The target was a response regulator from Enhydrobacter sp.

Target sequence: MASFNNPKAGQDPGRLDGLNILVAEDDFVIAEYVRTVIEWAGGSAIGPAAMVANARTLAMTEPLDGAVLDIQLRDGDAVPIMDLLDSRGVPFVVLTGHAHTVLPNRFHHAPYLAKPFEEAELIRRLAEALEYGRAPLPAWRHMTSRARGNC

Starting minibinder sequence: SDEEERAEKLRERIEVSAMVLAGFPDLREQVDEIKDRLNRSEPDEAELRDKPRKMRRLLREAMELRRRQ

A model of the two together, with the target as the first chain:
Amino acid sequence: MASFNNPKAGQDPGRLDGLNILVAEDDFVIAEYVRTVIEWAGGSAIGPAAMVANARTLAMTEPLDGAVLDIQLRDGDAVPIMDLLDSRGVPFVVLTGHAHTVLPNRFHHAPYLAKPFEEAELIRRLAEALEYGRAPLPAWRHMTSRARGNC
Amino acid sequence: SDEEERAEKLRERIEVSAMVLAGFPDLREQVDEIKDRLNRSEPDEAELRDKPRKMRRLLREAMELRRRQ
């Protein structure tokens, strides 16, 4: 194993610079970890939201470029949030606590990340999701990759 | 200065992480050390980078201490 490879997080050029990333997670330790990783990478963490109801409100009212979602939240599962984000073209990463967690096939396009995870793994999965989602960009933020200035 | 403003913003964010970690007594000494080093009047660029990274590692360690999911 390449444990002697120094993670280049301190040399990362702000992979998420200027991006708004929704965090939906009811474990406040994990939520804080995700928040600090996103912000270190130059992004802004929206939320964190511990409940589906709150995450839905943020997904409808905030400009989002991506999201990090736990499958289970305090008031239910995150499937309704995933559907909302898909309908708006906002890419997301799914956090899972168990290998046995099953999501509908329509979400298999999203990167999955098992808990616990390293910050480099979270950044890699977010970058993967964002590159997939960039063709097309989220319309509800008034951003598209080819037509940002048309509105 | 821009460095002092960034340091102050980091101190505020570190306090949030420290409050989250208050429930983990085994990590208290390391959290306190991070806070002490960042509260010096002029932390250098290495500290502004290294101490938040150490705090993130402690948060990850806390995730592991709370039964794996």

All structures and binding outcomes described here were predicted by computation, not measured.

## Trial 1

With R13W/V16N/L59A, the binder was predicted to rank far below the starting design, which remained the running best. In helix 1 of the binder, Arg13 had formed a salt bridge with target Glu39 and Val16 had rested against Glu32, while Leu59 in helix 3 had packed on target Glu32 and Tyr33. The variant could not be placed reliably. Removing a charge pair and hydrophobic packing together may have been too much.

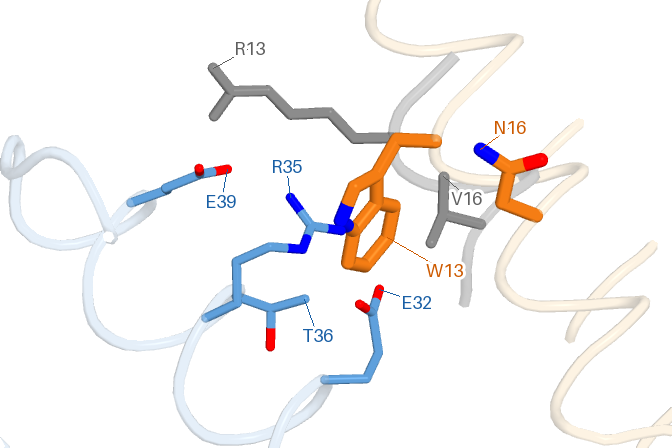
R13W/V16N laid onto the earlier pose near target Glu32, Arg35, Thr36 and Glu39, with old side chains gray, new ones orange and target residues blue. Each close-up shows one of several predicted models, with close polar atoms joined by dashes; the discussion ignores those that don't recur across predictions.

## Trial 2

R49M/R66E/R67Q gave a better predicted binder and became the running best. All three mutations lay in helix 3. Gln67 packed against target Lys115 and Pro116, where Arg67 had made no lasting contact, perhaps because a neutral amide sits more easily beside lysine. The other changes looked unfavorable: Met49 gave up the contact with target Trp40, and Glu66 stayed on target Val29 but swapped a salt bridge to Asp27 for a like-charge approach. Gln67 was therefore a plausible, unproven source of the gain.

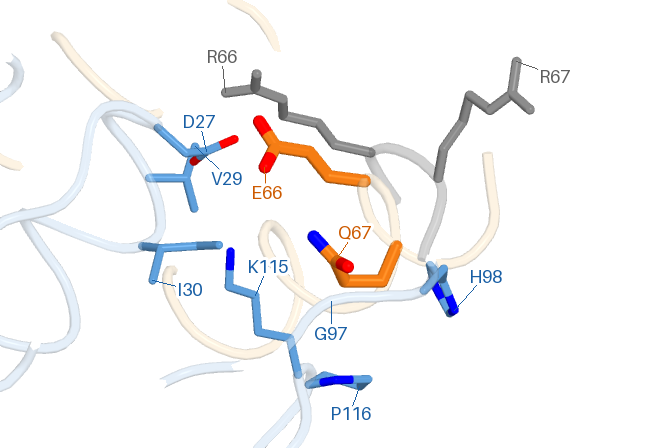
R66E/R67Q near target Asp27, Val29, Lys115 and Pro116.

## Trial 3

Under V16I/F24G/E66N, the modeled interface became far weaker than that of the running best, with no dependable pose. Binder Val16 had only grazed target Glu32, while Phe24, in a loop, and Glu66 had both leaned on target Val29. Glycine removed an aromatic ring and probably loosened the loop, which may have outweighed any relief from neutralizing position 66 near target Asp27.

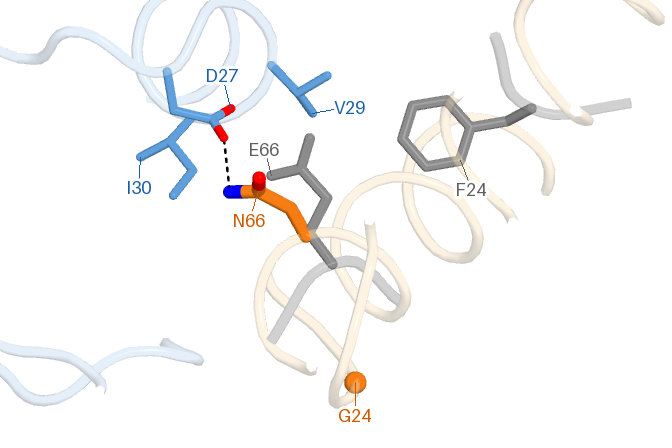
E66N/F24G near target Asp27, Val29 and Ile30.

## Trial 4

The next variant modeled was L59Y/Q67F, and it appeared to impair binding severely. Binder Leu59 had fitted against Glu32, Tyr33 and Thr36 on a target helix, and Gln67 against target Lys115 and Pro116. No credible complex emerged, possibly because rigid aromatic rings were too bulky at one or both sites.

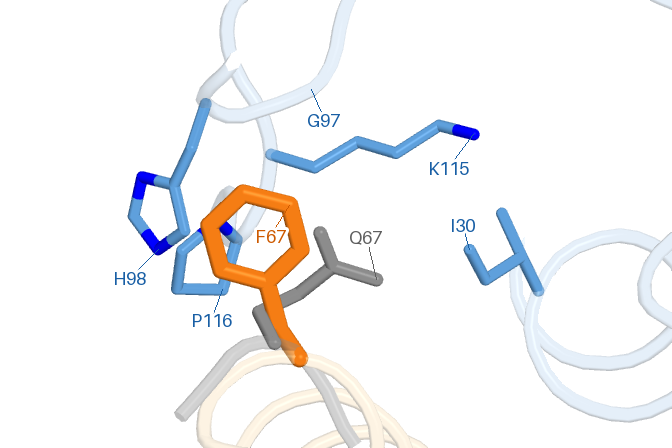
Q67F near target Ile30, His98, Lys115 and Pro116.

## Trial 5

In predicted binding, the F24L/R56E/L59A variant was greatly impaired, and its placement was uncertain. Binder Arg56, in helix 3, had lain across target Thr36, Val37 and Trp40 and formed a salt bridge with Glu119. Glutamate would turn that attraction into repulsion. The smaller side chains at binder positions 24 and 59 also offered less surface to target Val29 and Tyr33, so charge reversal was only one possible cause.

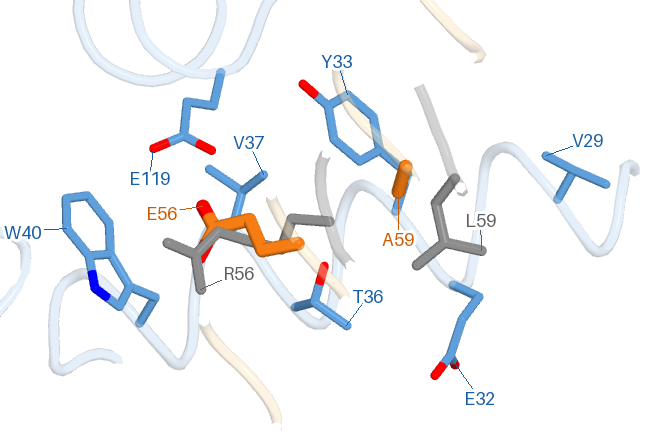
R56E/L59A laid onto the earlier pose near target Tyr33, Thr36, Trp40 and Glu119.

## Trial 6

Upon M49A/M55L/E64V, the complex was predicted to form more readily, and this variant became the running best. Binder positions 49 and 55 had no persistent target contact before or after. Val64, in helix 3, kept the packing of Glu64 on target Pro116, offering a nonpolar partner that should suit the proline ring. Binder Arg60 also gained a hydrogen bond to the backbone of target Phe117, although Ser17 lost its hydrogen bonds and packing with target Glu32. No single mutation could be credited.

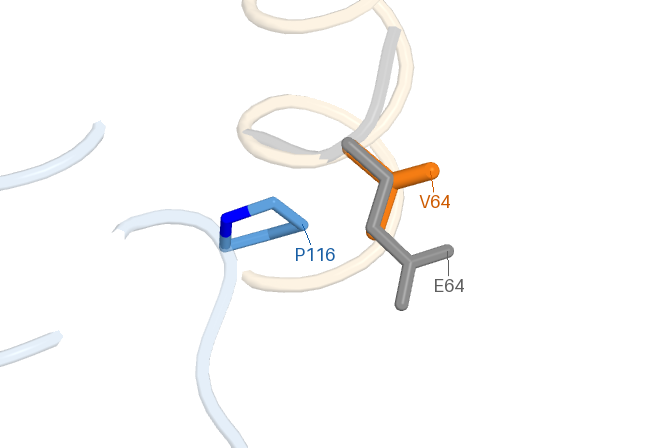
E64V beside target Pro116.

## Trial 7

With V16A/P52S, the binder likely ranked below the running best in predicted binding. Val16 had packed on target Glu32, whereas the shorter Ala16 only brushed Glu32 and Arg35. Binder Ser17 regained hydrogen bonds to Glu32 and Phe24 settled on target Val29, but Val20 left target Phe28. Neither proline nor serine at binder position 52 held a steady contact, and this mixed picture did not explain the decline.

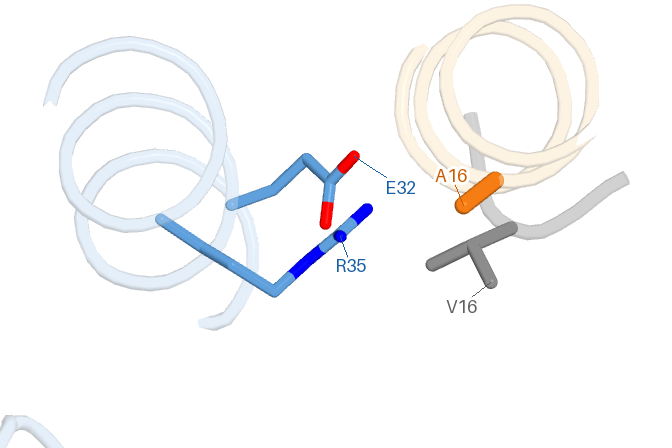
V16A near target Glu32 and Arg35.

## Trial 8

K9N/V16R/R60F produced a much worse predicted binder, without a trustworthy pose. Lys9, in helix 1, had only skimmed target Glu39, and Val16 had rested on Glu32. Binder Arg60 had done more, packing on target Tyr33, pairing with Glu118 and donating a hydrogen bond to the Phe117 backbone. Phenylalanine could supply neither polar interaction, and a long arginine at position 16 may have crowded the interface.

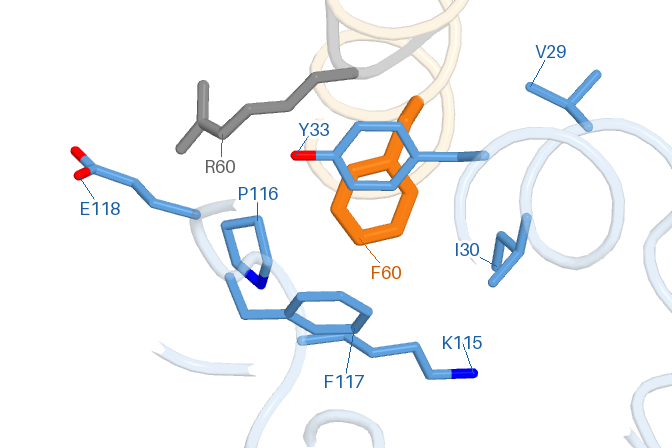
R60F near target Tyr33, Phe117 and Glu118.

## Trial 9

Under K9Q/F24E/R56L, the computed interface became much weaker. Binder Leu56 packed on target Tyr33, Thr36 and Val37, but lacked the arginine's salt bridge to Glu119. Gln9 and Glu24 lost the faint contacts their predecessors had made with target Glu39 and Val29. Binder Pro52 reached target Trp40, while Val20 left Glu32. Every mutation made the binder more negative, which probably suited this acidic surface poorly.

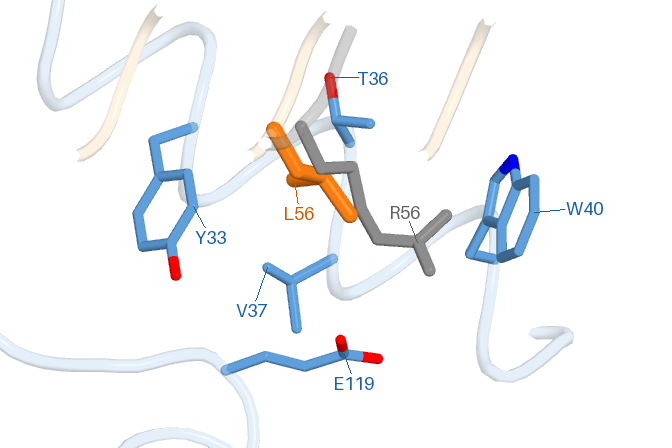
R56L near target Tyr33, Thr36, Val37, Trp40 and Glu119.

## Trial 10

Modeling L59R/Q67Y suggested sharply impaired binding, and the binder found no convincing position. Leu59 had covered target Glu32 and Tyr33. Arginine might have paired with that glutamate, but it also put a long, charged group into a close-packed site. Tyrosine brought a ring to where binder Gln67 had met target Lys115 and Pro116. As in trial 4, either position could have been responsible.

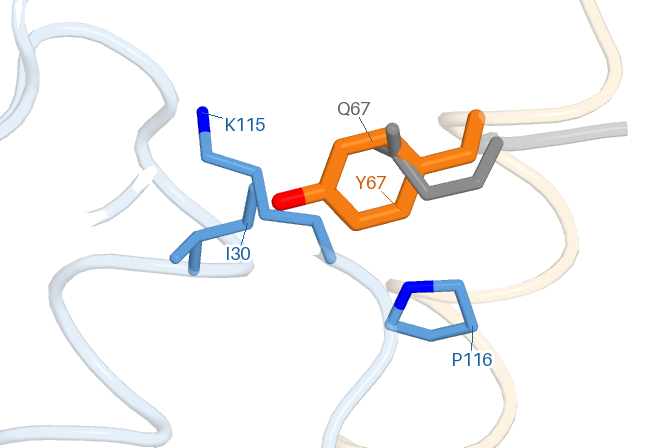
Q67Y laid onto the earlier pose near target Ile30, Lys115 and Pro116.

## Trial 11

Binding-wise, the S17F/Q67N variant was predicted to be heavily impaired. In helix 1, Phe17 packed on target Glu32 and Thr36, where serine had hardly reached Glu32. Binder Asn67, a methylene shorter than glutamine, kept target Pro116 but lost Lys115. The shorter reach may have mattered, as may placing a hydrophobic ring against polar residues. Added packing alone did not secure a better prediction.

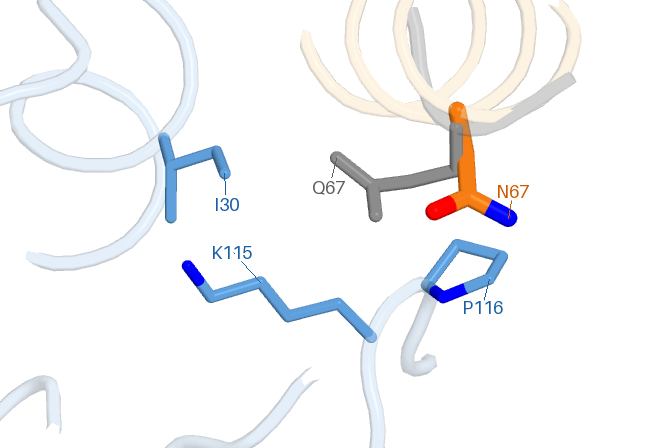
Q67N near target Ile30, Lys115 and Pro116.

## Trial 12

Upon V16Y/V64S/E66V, the modeled complex formed less readily. Each new binder residue kept its packing partner on the target: Tyr16 on Glu32, Ser64 on Pro116 and Val66 on Val29. The like-charge approach to target Asp27 disappeared, but so did the hydrogen bond from binder Arg60 to the Phe117 backbone and the packing of binder Ala62 on Val29. That hydrogen bond had arrived alongside Val64, hinting that valine helped seat helix 3.

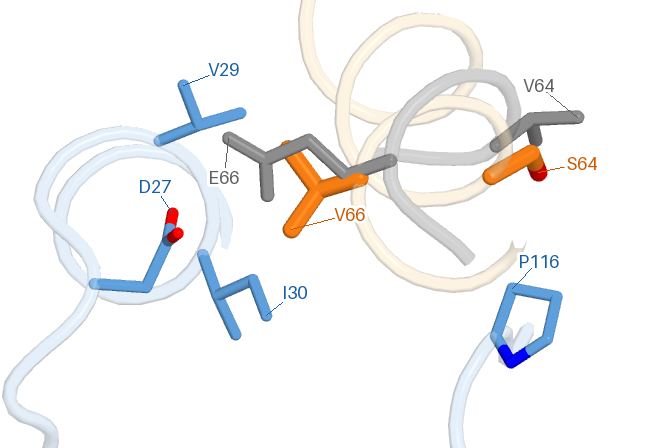
E66V/V64S near target Asp27, Val29 and Pro116.

## Trial 13

With V16A/G23D, the binder was predicted to rank above the running best and replaced it. Ala16 still packed on target Glu32, and the binder's loop residue 23 made no stable contact as either glycine or aspartate. The gains came earlier in helix 1: Lys9 hydrogen-bonded to the backbone of target Glu39, and both Lys9 and Leu10 packed on target Trp40. Binder Arg56 left Trp40, and Ala62 left target Val29. Since V16A had also been part of the setback in trial 7, the accompanying mutation evidently mattered, perhaps by altering how the helices sat.

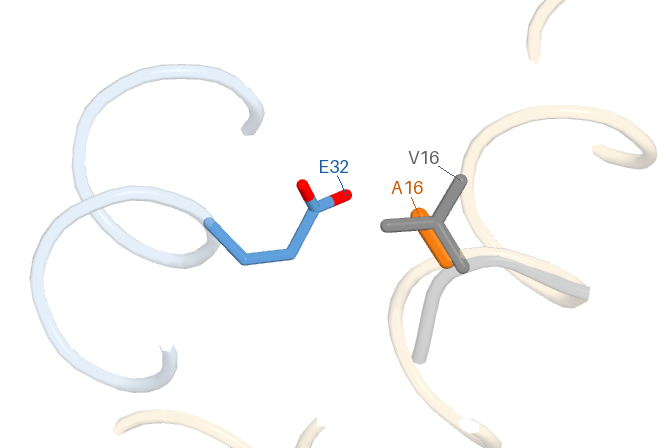
V16A beside target Glu32.

## Trial 14

V20E/L59F/A62L yielded a far worse predicted binder. Val20, in helix 1, had packed on target Phe28, Val29 and Glu32, whereas Glu20 kept only Phe28, plausibly because a carboxylate suited neither the nonpolar patch nor the adjacent acid. Binder Phe59 added contact with target Thr36, and Leu62, like alanine, scarcely reached Val29. Helix 1 also rearranged its contacts, with Arg6 taking over from Lys9 at target Glu39 and Trp40.

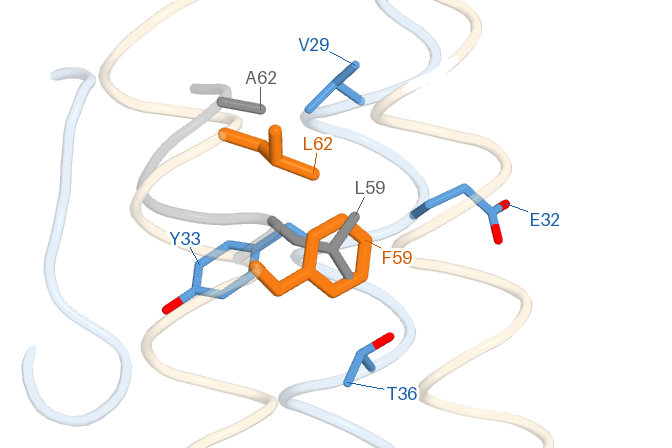
L59F/A62L near target Val29, Glu32, Tyr33 and Thr36.

## Trial 15

Under L10E/Q67T, the interface was expected to become far weaker. Binder Glu10 lost the leucine's packing on target Trp40, and the short Thr67 made only glancing contact with target Lys115 and Pro116. Binder Lys9 also released target Glu39 and Trp40, and Arg13 lost a salt bridge to Glu32. Binder Arg56 returned to Trp40 and Ser17 bonded to Glu32, but these apparently could not offset loosening at both ends of the interface.

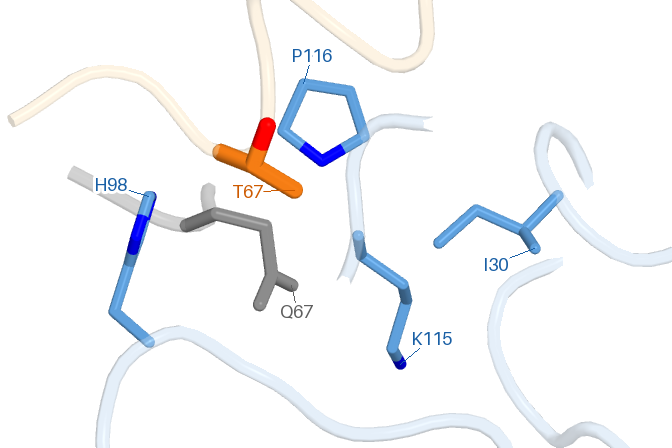
Q67T near target Ile30, His98, Lys115 and Pro116.

## Trial 16

When K9M/R60F/E66N was modeled, it appeared to impair binding. Binder Met9 packed on target Glu39 and Trp40 but lost the backbone hydrogen bond. Phe60 likewise kept the packing on target Tyr33, Phe117 and Glu118 without the arginine's hydrogen bond or salt bridge. Binder Asn66 was only loosely in touch with target Asp27 and Val29, and Arg13 left Trp40. Packing seemed an incomplete substitute for polar bonds, though the retained pose showed that R60F did not always dislodge the modeled binder.

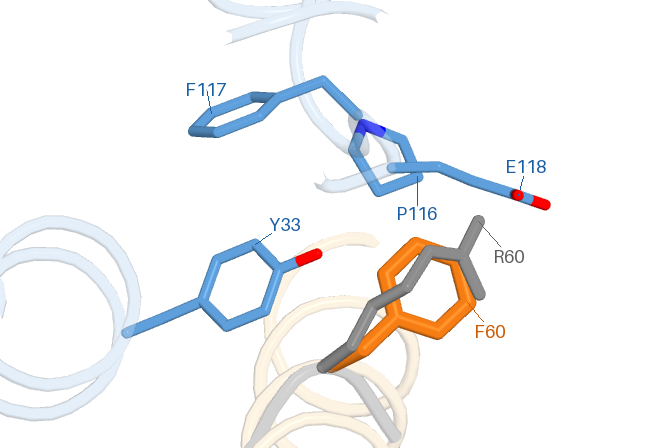
R60F near target Tyr33, Pro116, Phe117 and Glu118.

## Trial 17

The R60T/A62L/E66R variant was badly impaired in predicted binding and could not be positioned with confidence. Binder Thr60 was uncharged and probably too short to reproduce the arginine's bonds to target Phe117 and Glu118. Leu62 added bulk where alanine had just grazed target Val29. Restoring binder Arg66, which had originally paired with target Asp27, did not rescue the combination.

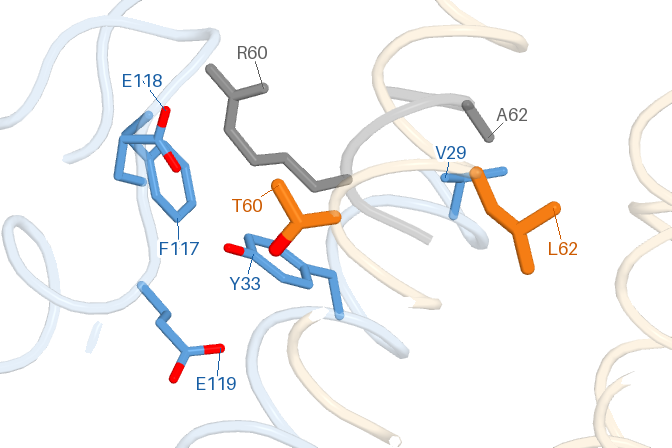
R60T/A62L laid onto the earlier pose near target Val29, Tyr33, Phe117 and Glu118.

## Trial 18

Upon R60D/E66L, the complex was predicted to form far less readily, and no reliable pose remained. Aspartate put a short, negative side chain where binder Arg60 had paired with target Glu118, a likely source of repulsion. Binder Leu66 removed the like charge near target Asp27 and could in principle have suited Val29, but any such benefit was insufficient.

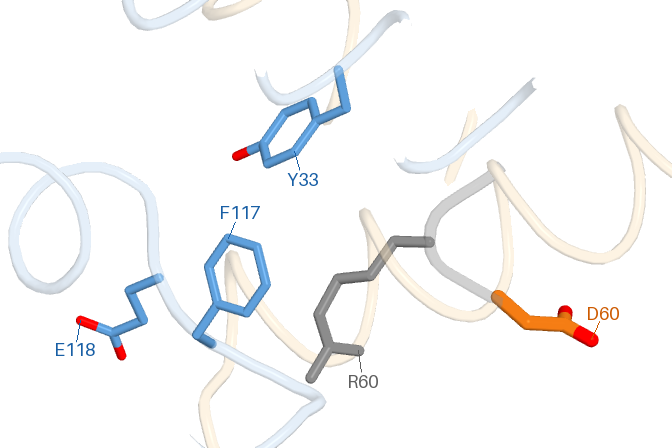
R60D near target Tyr33, Phe117 and Glu118.

## The final design and the target's preferences

The best design overall came from trial 13 and carried V16A/G23D/R49A/M55L/E64V/R66E/R67Q relative to the start. Its predicted binding was far better than the starting design's, and its interface was modeled with confidence.

Final sequence: SDEEERAEKLRERIEASAMVLADFPDLREQVDEIKDRLNRSEPDEAELADKPRKLRRLLREAMVLEQRQ

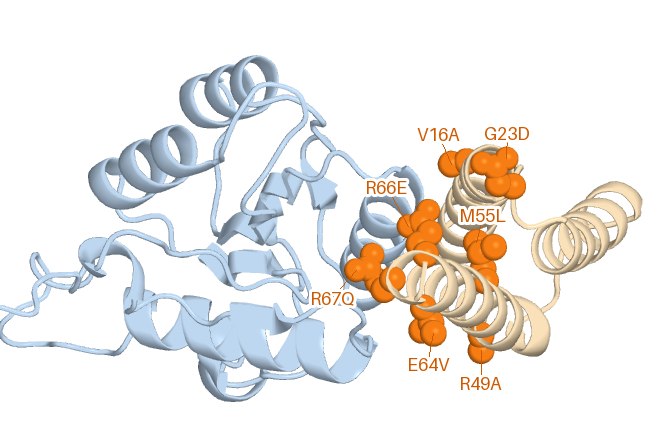
The final complex, with the target pale blue, the binder pale orange and side chains differing from the start shown as orange spheres.

Every trial combined mutations, so preferences at single positions remained inferences. The predictions favored long, positive binder side chains facing the target's glutamates: Arg13 for Glu32 and Glu39, Arg56 for Glu119, and Arg60 for Glu118 and the Phe117 backbone. Lys9 added a hydrogen bond to the backbone of target Glu39.

Around those charges, they favored nonpolar binder residues of moderate size: Leu10 on target Trp40, Val20 on Phe28 and Val29, Leu59 on Glu32 and Tyr33, and Val64 on Pro116. Binder Met63, never varied, packed on target Ile30, Tyr33, Pro116 and Phe117. Alanine or valine suited binder position 16, and glutamine suited position 67, reaching both target Lys115 and Pro116. Binder Glu66 was tolerated beside target Asp27, but was never shown to help by itself.

The predictions disfavored variants that removed the arginine at binder position 13, 56 or 60, placed acids at 10, 20 or 24, resized Leu59, enlarged position 16 beyond valine, or replaced Gln67 with a shorter or aromatic side chain.